The surface that this nanobody covers on the DUF721 domain-containing protein from Archangium combines a helical stretch with neighbouring strands, mixing nonpolar patches and charged side chains.

Target sequence: MMLPTMARRDPQTLEQLLPRVLARLAEQSGKAQSLVPVWNATVGPHISKHTRPYTLEAGELVITVASAEWAHTLSRQEPSLREQLNARLGTGAVSALVFRLE

Starting nanobody: QVQLVESGGGSVQAGGSLRLSCAASGKTSRILLLGWFRQAPGKEREGVAALYTANGRAYYADSVKGRFTVSLDNAKNTVYLQMNSLKPEDTALYYCAASEYLNIAILSPSSYAYWGQGTQVTVSA

The predicted pose of the binder on its target:
């Protein structure tokens, strides 16, 4: 007899919903600090040491970077990075990634 | 902020060459992208060439590849556009542009915040 496991299949967890809520709050405030965990998870520990979400206004997410070389490298990956972010933040949360020096 | 002043425009016969200069001044330390644009009468402004300040790597519109070269002299804060094998179709007002932001659309005018006044290039048949 197989025991029911419906309790383990609760509605969406806070982990699934929290990034979308934080994206909404960032959009409302224009500040993107709340997106640091999602950014770090997307780009990994090496890139995250040299980058930081700065603002999110009208779908444009500005990332500050430690060097012009980081800006160049990441700007070439913009479509892939944007797609990965939106998979976590919700469709259309970020319409463009742009990079500037800190 | 940043001021851009172009020079070097003029008239030349087809097949000739011109070198445009753009002197950048002001708070240039945050500039990541430098570009050349042009606008012919009755047409929209279009990207010609762009250059990353980090490494000097350059990108060109297909219509000018192999004929035009963009370069940067960091010591003089001056970007150049060497235009060889000029055609009547290259006739336009040429603009220098700069940006503190990088995105993937480096030949789009919307990616640039600072603009010069332009220098006229006229190529006669």
């Amino acid at each position: 007899m197989m025991l029911p496991t419906m309790a383990r299949r609760d509605p969406q967890t806070l982990e699934q919903l929290l990034p979308r809520v934080l994206a909404r709050l960032a959009e409302q405030s224009g500040k993107a600090q709340s997106l640091v965990p999602v950014w770090n998870a997307t780009v990994g520990p090496h890139i995250s040491k040299h980058t930081r979400p700065y603002t999110l206004e009208a779908g444009e997410l500005v990332i500050t970077v430690a060097s012009a070389e980081w800006a160049h490298t990441l700007s070439r990956q913009e479509p892939s990075l944007r797609e990965q972010l939106n998979a976590r933040l919700g469709t259309g949360a970020v319409s463009a990634l742009v990079f500037r020096l800190e | 902020q940043v001021q851009l002043v172009e020079s070097g425009g003029g008239s030349v016969q087809a097949g000739g060459s011109l070198r445009l200069s753009c002197a950048a001044s002001g708070k240039t330390s945050r500039i990541l992208l430098l570009g050349w644009f042009r606008q012919a009468p009755g047409k929209e402004r279009e990207g010609v060439a762009a250059l990353y300040t980090a490494n000097g790597r350059a990108y060109y519109a297909d219509s000018v590849k192999g004929r035009f070269t963009v370069s940067l002299d960091n010591a003089k804060n001056t970007v150049y556009l060497q235009m060889n094998s000029l055609k009547p179709e290259d006739t336009a007002l040429y603009y220098c542009a700069a940006s503190e932001y990088l995105n993937i659309a480096i030949l789009s005018p919307s990616s640039y915040a600072y603009w010069g006044q332009g220098t006229q290039v006229t190529v006669s048949a």

All structures and binding effects here are computed rather than measured. Residues are numbered sequentially, not by an antibody scheme. Each round mutates the parent, meaning the best binder so far.

## Round 1

Q: Can Leu32→Met + Asn55→Leu + Ile104→Leu be regarded as beneficial for engaging the target?

A: No, the set is predicted to be highly detrimental. In the parent, CDR1's Leu32 rests against target Ala68, Arg100 and Leu101, CDR2's Asn55 grazes target His72, and CDR3's Ile104 meets target Pro79. The variant cannot be placed reliably, so contacts do not reveal which mutation is responsible.

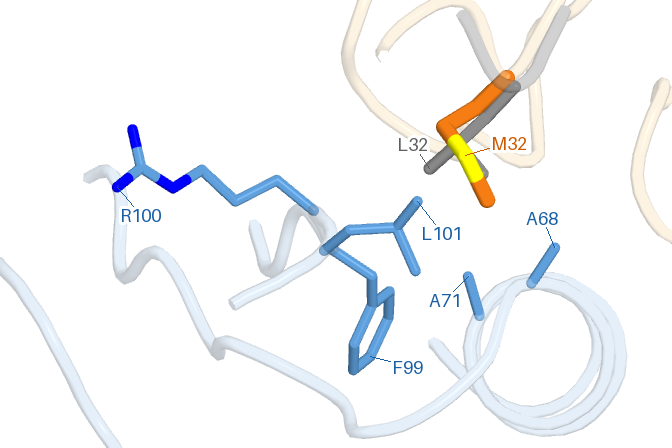
Leu32→Met overlaid on the parent's pose near target Ala68, Arg100 and Leu101, with the old side chain gray, the new orange and target residues blue. The close-ups each come from a single predicted structure, whose polar contacts are dashed; the text counts only contacts that most of the models share.

## Round 2

Q: After Tyr52→Ile + Ile104→Tyr + Ile106→Leu, does the nanobody bind more or less avidly?

A: Far more avidly, by prediction. Binder Ile52 keeps tyrosine's contact with target His72, which gains hydrogen bonds from binder Asn55 and Tyr59. In CDR3, Tyr104 extends beyond target Pro79 to Arg76 and Glu78. Target Arg76 also gains packing from binder Leu106 and backbone hydrogen bonds with binder Asn103 and Tyr104. Fuller coverage of the helical surface probably helps, and all three mutations carry forward.

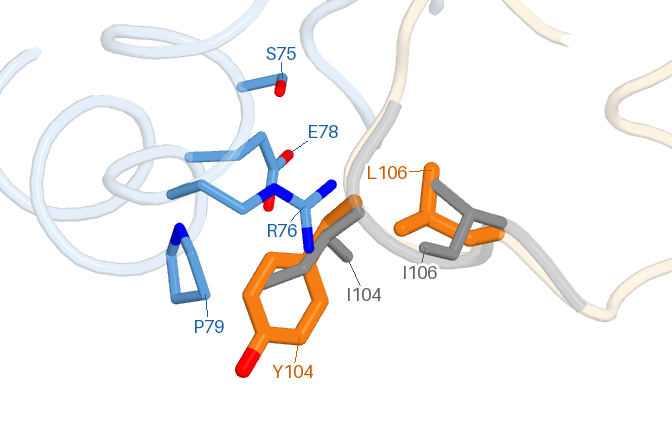
Ile104→Tyr + Ile106→Leu beside target Arg76, Glu78 and Pro79.

## Round 3

Q: What verdict would you give Leu106→Ile?

A: Unfavourable; modelled binding goes down. This reversal leaves only a glancing contact with target Arg76. Leucine branches farther from the backbone, which may let it reach the arginine better.

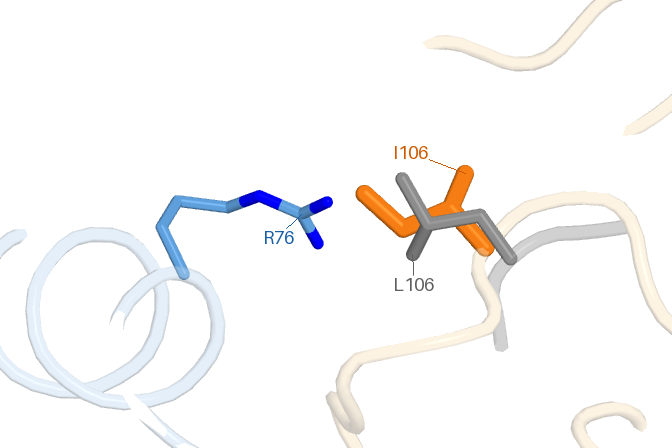
Leu106→Ile beside target Arg76.

## Round 4

Q: Suppose Arg30→Glu + Ile52→Met + Tyr101→Lys were introduced. What would happen to binding?

A: It is expected to weaken sharply, and no dependable pose emerges. Glutamate might seem to suit nearby target Arg100, but the parent's Arg30, in CDR1, hydrogen-bonds to the backbone of target Leu101 and Glu102. Losing that donor may hurt, as may disturbing binder Ile52 on target His72 or binder Tyr101 on target Val62, Val98 and Arg100.

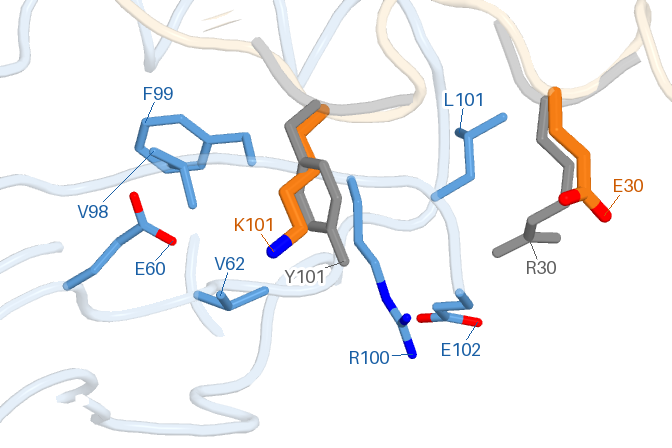
Arg30→Glu + Tyr101→Lys overlaid on the parent's pose near target Val98, Arg100 and Glu102.

## Round 5

Q: Statement: Asn103→Ile would impair recognition of the target. True?

A: True, predicted recognition is severely impaired. The parent's Asn103 lies against target Val98 and makes a backbone hydrogen bond to target Arg76. With isoleucine, no convincing complex forms, suggesting that this CDR3 position needs polar character despite the neighbouring valine.

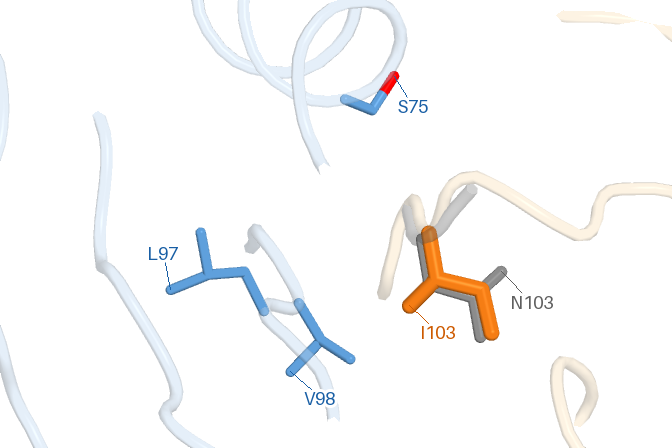
Asn103→Ile near target Ser75, Leu97 and Val98.

## Round 6

Q: Consider Tyr101→Leu + Leu102→Met + Tyr104→Arg. Worth it?

A: Probably not; binding is predicted to fall. Binder Leu101 retains target Val98 but loses Val62 and Arg100. Binder Met102 preserves leucine's contacts, including the backbone hydrogen bond to target Phe99, while binder Arg104 lets go of target Arg76. That loss may matter, though these CDR3 mutations are not separated here.

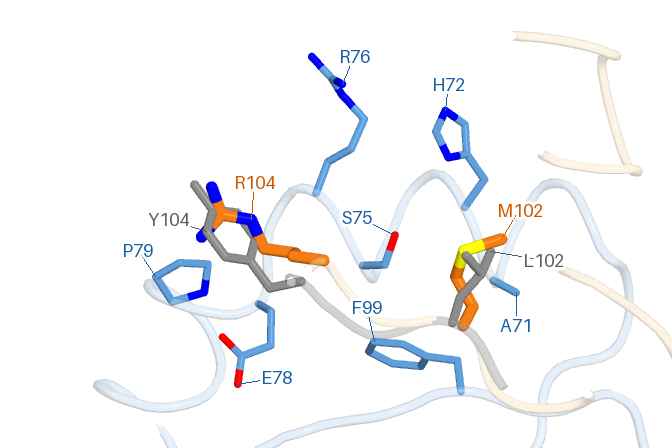
Leu102→Met + Tyr104→Arg near target His72, Arg76 and Phe99.

## Round 7

Q: Can Asn103→Arg be regarded as beneficial for engaging the target?

A: Yes, it is computed to be beneficial. Arginine keeps the contact with target Val98 and the backbone hydrogen bond to target Arg76, and adds a salt bridge to target Glu60. Binder Ala54 also picks up target Glu69. A long side chain that passes the valine and delivers charge to Glu60 plausibly explains the gain, and Arg103 joins the parent.

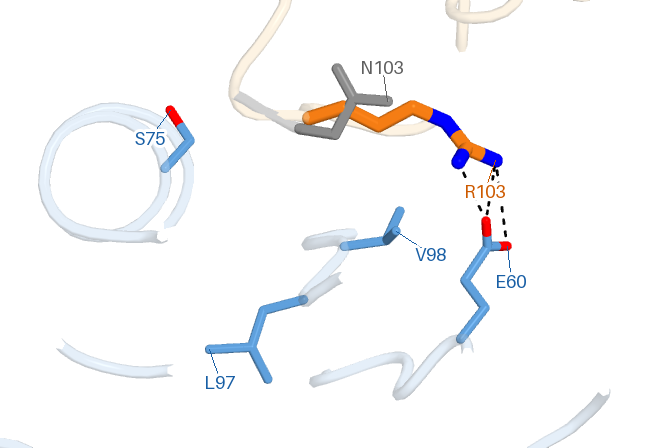
Asn103→Arg near target Glu60 and Val98.

## Round 8

Q: After Ala54→Trp + Asn55→Met + Leu106→Asp, does the nanobody bind more or less avidly?

A: Much less avidly, the prediction suggests. In CDR2, Trp54 loses target Glu69, and Met55 trades a hydrogen bond to target His72 for packing. Binder Asp106 makes no lasting contact with target Arg76 despite its opposite charge. Given round 3, removing that leucine probably contributes.

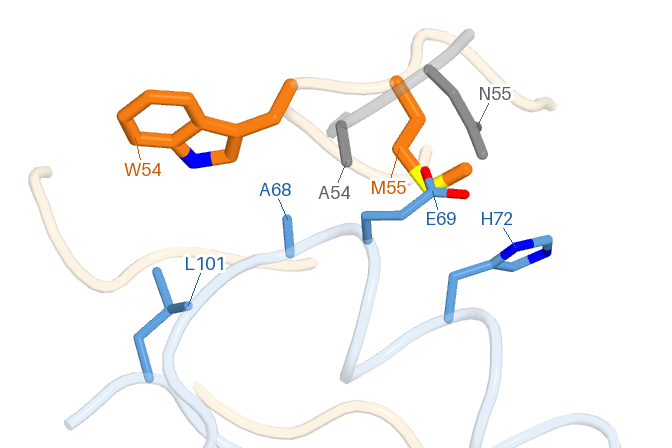
Ala54→Trp + Asn55→Met near target Ala68, Glu69 and His72.

## Round 9

Q: What verdict would you give Arg30→Leu + Arg103→Pro + Tyr104→Arg?

A: Very unfavourable; computed binding drops steeply, and the pose is uncertain. The mutations remove side chains that bond to the target's terminal backbone, pair with its Glu60 and cover its Arg76. Proline may also distort CDR3.

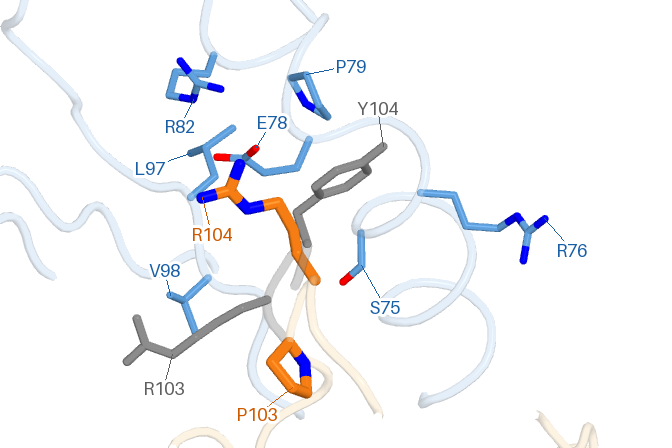
Arg103→Pro + Tyr104→Arg near target Arg76, Glu78 and Val98.

## Round 10

Q: Suppose Ile52→Trp + Tyr101→Leu + Tyr104→Lys were introduced. What would happen to binding?

A: It is predicted to weaken greatly. Binder Trp52 still meets target His72, though binder Tyr59 loses its hydrogen bond there, and binder Leu101 keeps only target Val98. Binder Lys104 gives up tyrosine's packing for a salt bridge with target Glu78, but also approaches target Arg82, whose positive charge may offset the attraction.

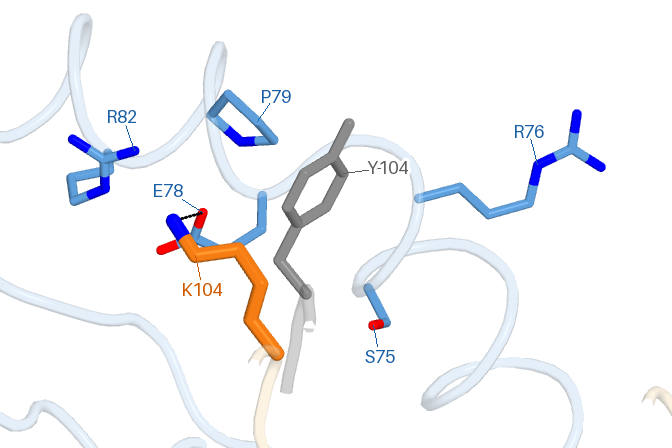
Tyr104→Lys near target Arg76, Glu78 and Arg82.

## Round 11

Q: Statement: Arg30→Lys + Leu32→Tyr + Leu106→Gln would impair recognition. True?

A: True, modelled recognition suffers badly. The parent's Arg30 and Leu32 both rest on target Leu101, and its Leu106 on target Arg76. Keeping a positive charge at binder position 30 does not save this combination, and without a trustworthy pose the cause stays open.

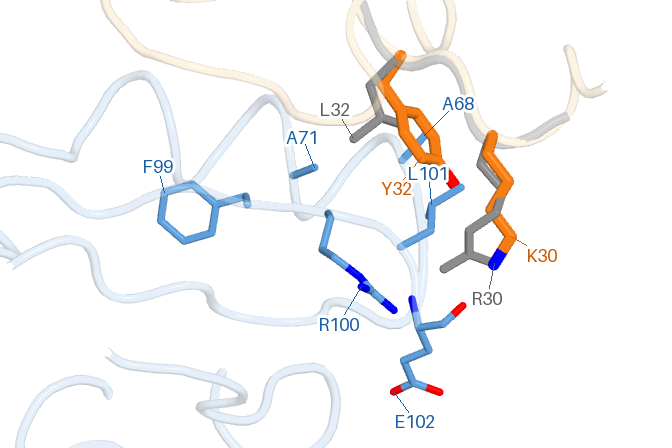
Arg30→Lys + Leu32→Tyr overlaid on the parent's pose near target Ala68, Arg100 and Leu101.

## Round 12

Q: Consider Leu102→His. Worth it?

A: Probably not; a large fall in binding is predicted. Histidine keeps leucine's contacts and adds hydrogen bonds to target His72 and Ser75, yet binder Arg57 and Tyr59 both lose hold of His72. The new bonds may not repay the cost of burying a polar ring and unsettling CDR2.

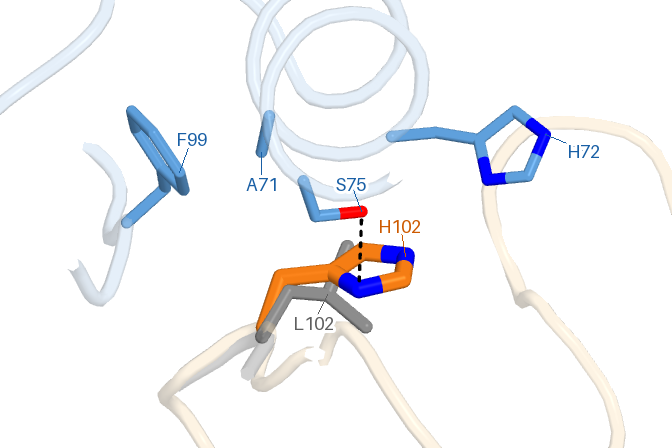
Leu102→His among target Ala71, His72, Ser75 and Phe99.

## Round 13

Q: Can Leu32→Gln + Tyr101→Phe + Tyr104→Pro be regarded as beneficial?

A: No, the computed effect is strongly detrimental, with no reliable placement. Phenylalanine merely removes a hydroxyl. Likelier causes are polar glutamine replacing the leucine against target Ala68 and Leu101, or proline replacing the aromatic ring over target Arg76 and constraining the loop.

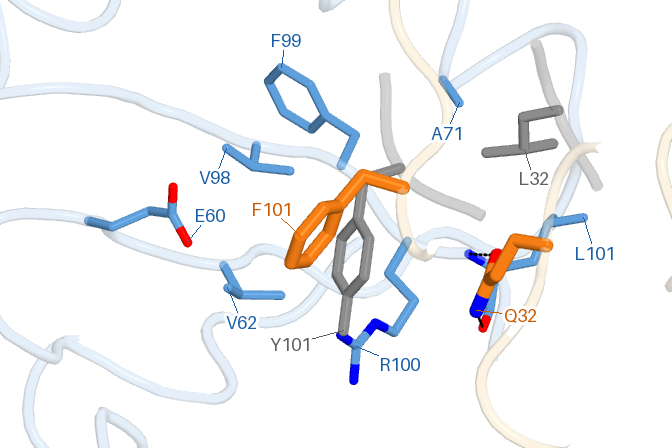
Leu32→Gln + Tyr101→Phe near target Val62, Val98, Arg100 and Leu101.

## Round 14

Q: After Arg30→Gln + Leu32→Tyr + Leu102→Ile, does the nanobody bind more or less avidly?

A: Far less avidly, as modelled. Binder Gln30 disengages, and binder Tyr32 retains only target Leu101. Binder Ile102 keeps its backbone bond to target Phe99 but leaves target Ala71 and His72. Thinner packing across both loops is a plausible cause.

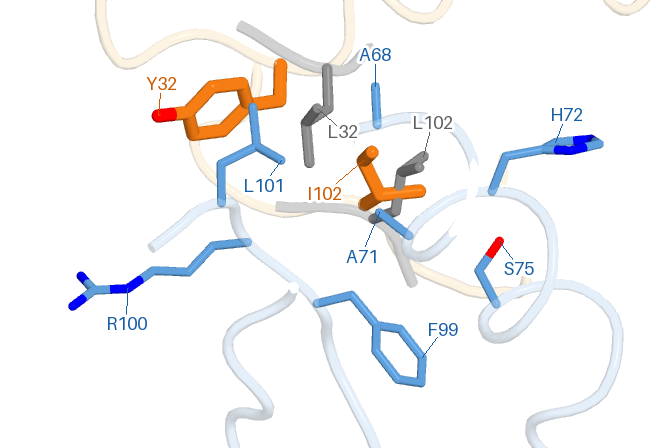
Leu32→Tyr + Leu102→Ile near target Ala71, His72, Phe99 and Leu101.

## Round 15

Q: What verdict would you give Arg103→Leu?

A: Very unfavourable; predicted binding plunges and no credible pose remains. Leucine cannot form the salt bridge to target Glu60. Since asparagine is tolerated without that bridge and isoleucine is not, a wholly nonpolar side chain seems to be a further problem.

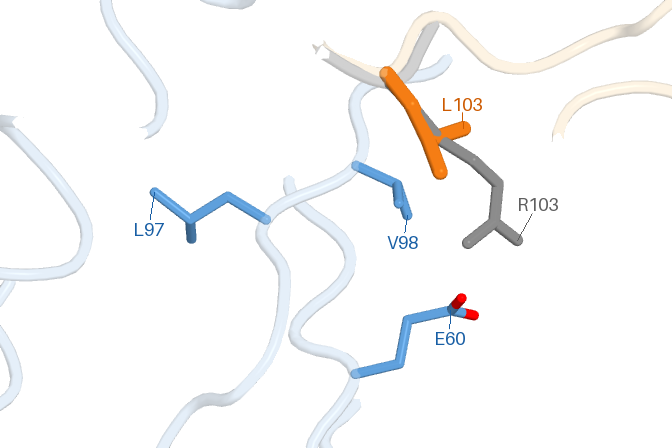
Arg103→Leu near target Glu60, Leu97 and Val98.

## Round 16

Q: Suppose Arg30→Gly + Gly56→Ser + Tyr104→Ser were introduced. What would happen to binding?

A: It is expected to weaken. Binder Gly30 only brushes target Leu101, and binder Ser104 loses target Arg76, Glu78 and Pro79. CDR2 position 56 makes no stable contact before or after, so shrinking the two large side chains is the likelier cause.

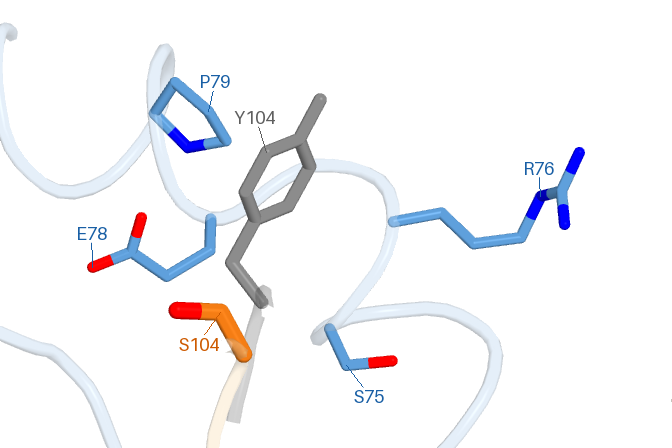
Tyr104→Ser near target Arg76, Glu78 and Pro79.

## Round 17

Q: Statement: Leu102→Thr would impair recognition. True?

A: True, recognition is predicted to decline. Threonine keeps the backbone bond to target Phe99 and adds a hydrogen bond to the backbone of target Ala71, but loses leucine's packing. Binder Asn55, Arg57 and Tyr59 also release target His72. As with histidine, polar bonding seems a poor substitute for leucine's fit.

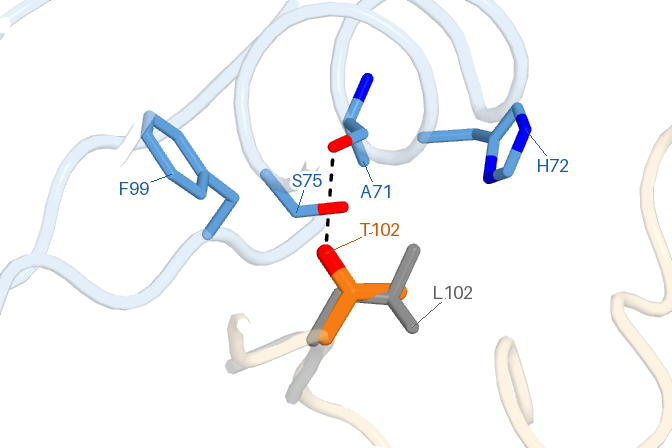
Leu102→Thr near target Ala71, His72 and Phe99.

## Round 18

Q: Consider Arg103→Lys + Tyr104→Asp + Leu106→Ile. Worth it?

A: Probably not; binding is predicted to fall steeply. Binder Lys103 preserves the salt bridge to target Glu60 but loses the backbone bond to target Arg76, while binder Asp104 and Ile106 make no sustained contact. The bridge apparently cannot compensate for losing hold of the helical surface.

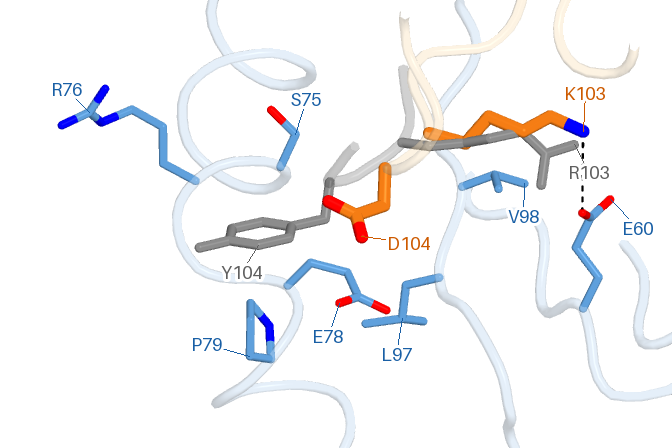
Arg103→Lys + Tyr104→Asp near target Glu60, Arg76 and Glu78.

## Round 19

Q: Can Tyr101→Leu be regarded as beneficial?

A: No, it is predicted to be about neutral, and the parent stays. Leucine keeps target Val98 and loses Val62 and Arg100, while binder Leu102 gains target Ser75. The lost contacts appear dispensable, which points to the accompanying mutations in rounds 6 and 10.

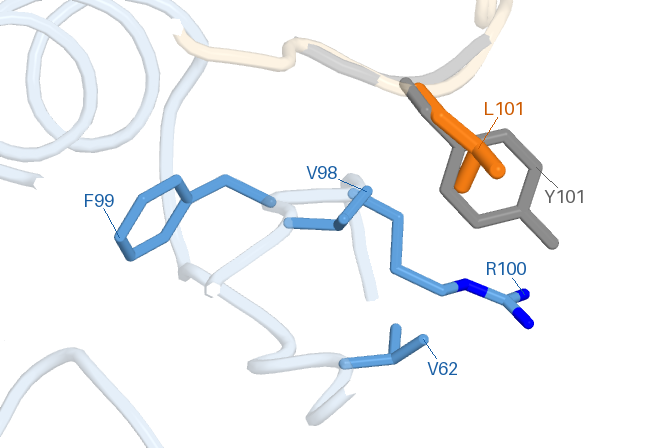
Tyr101→Leu near target Val62, Val98 and Arg100.

## What this target wants

The best design carries Tyr52→Ile + Asn103→Arg + Ile104→Tyr + Ile106→Leu. Its interface is modelled with confidence, and its predicted binding is far better than the starting nanobody's.

Final sequence: QVQLVESGGGSVQAGGSLRLSCAASGKTSRILLLGWFRQAPGKEREGVAALITANGRAYYADSVKGRFTVSLDNAKNTVYLQMNSLKPEDTALYYCAASEYLRYALLSPSSYAYWGQGTQVTVSA

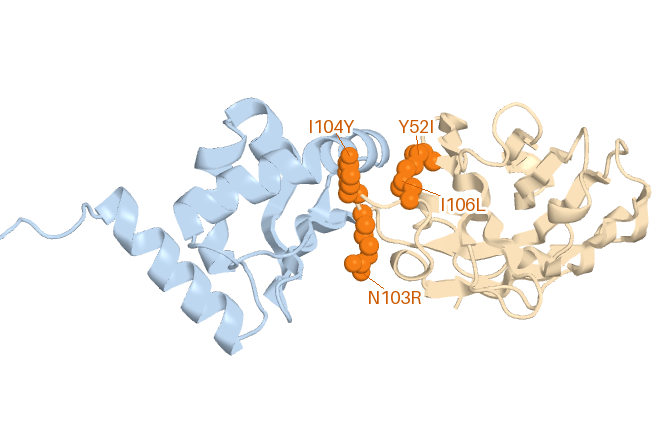
The final complex, with the target pale blue, the binder pale orange and side chains that differ from the start as orange spheres.

The predictions favour a CDR3 that spans the target's strands and helical surface. Single mutations support leucine at binder position 102 against target Ala71 and His72, arginine at 103 reaching target Glu60, and leucine at 106 against target Arg76. Binder position 101 accepts tyrosine or leucine.

Combined mutations give less certain support to binder Tyr104 over target Arg76, Glu78 and Pro79, to binder Arg30 and Leu32 at the target's C-terminal end, and to a CDR2 that surrounds target His72 with packing and hydrogen bonds.

In the binder, the predictions argue against polar side chains at 102, nonpolar ones at 103 and isoleucine at 106, and against sacrificing close packing for a new hydrogen bond or salt bridge.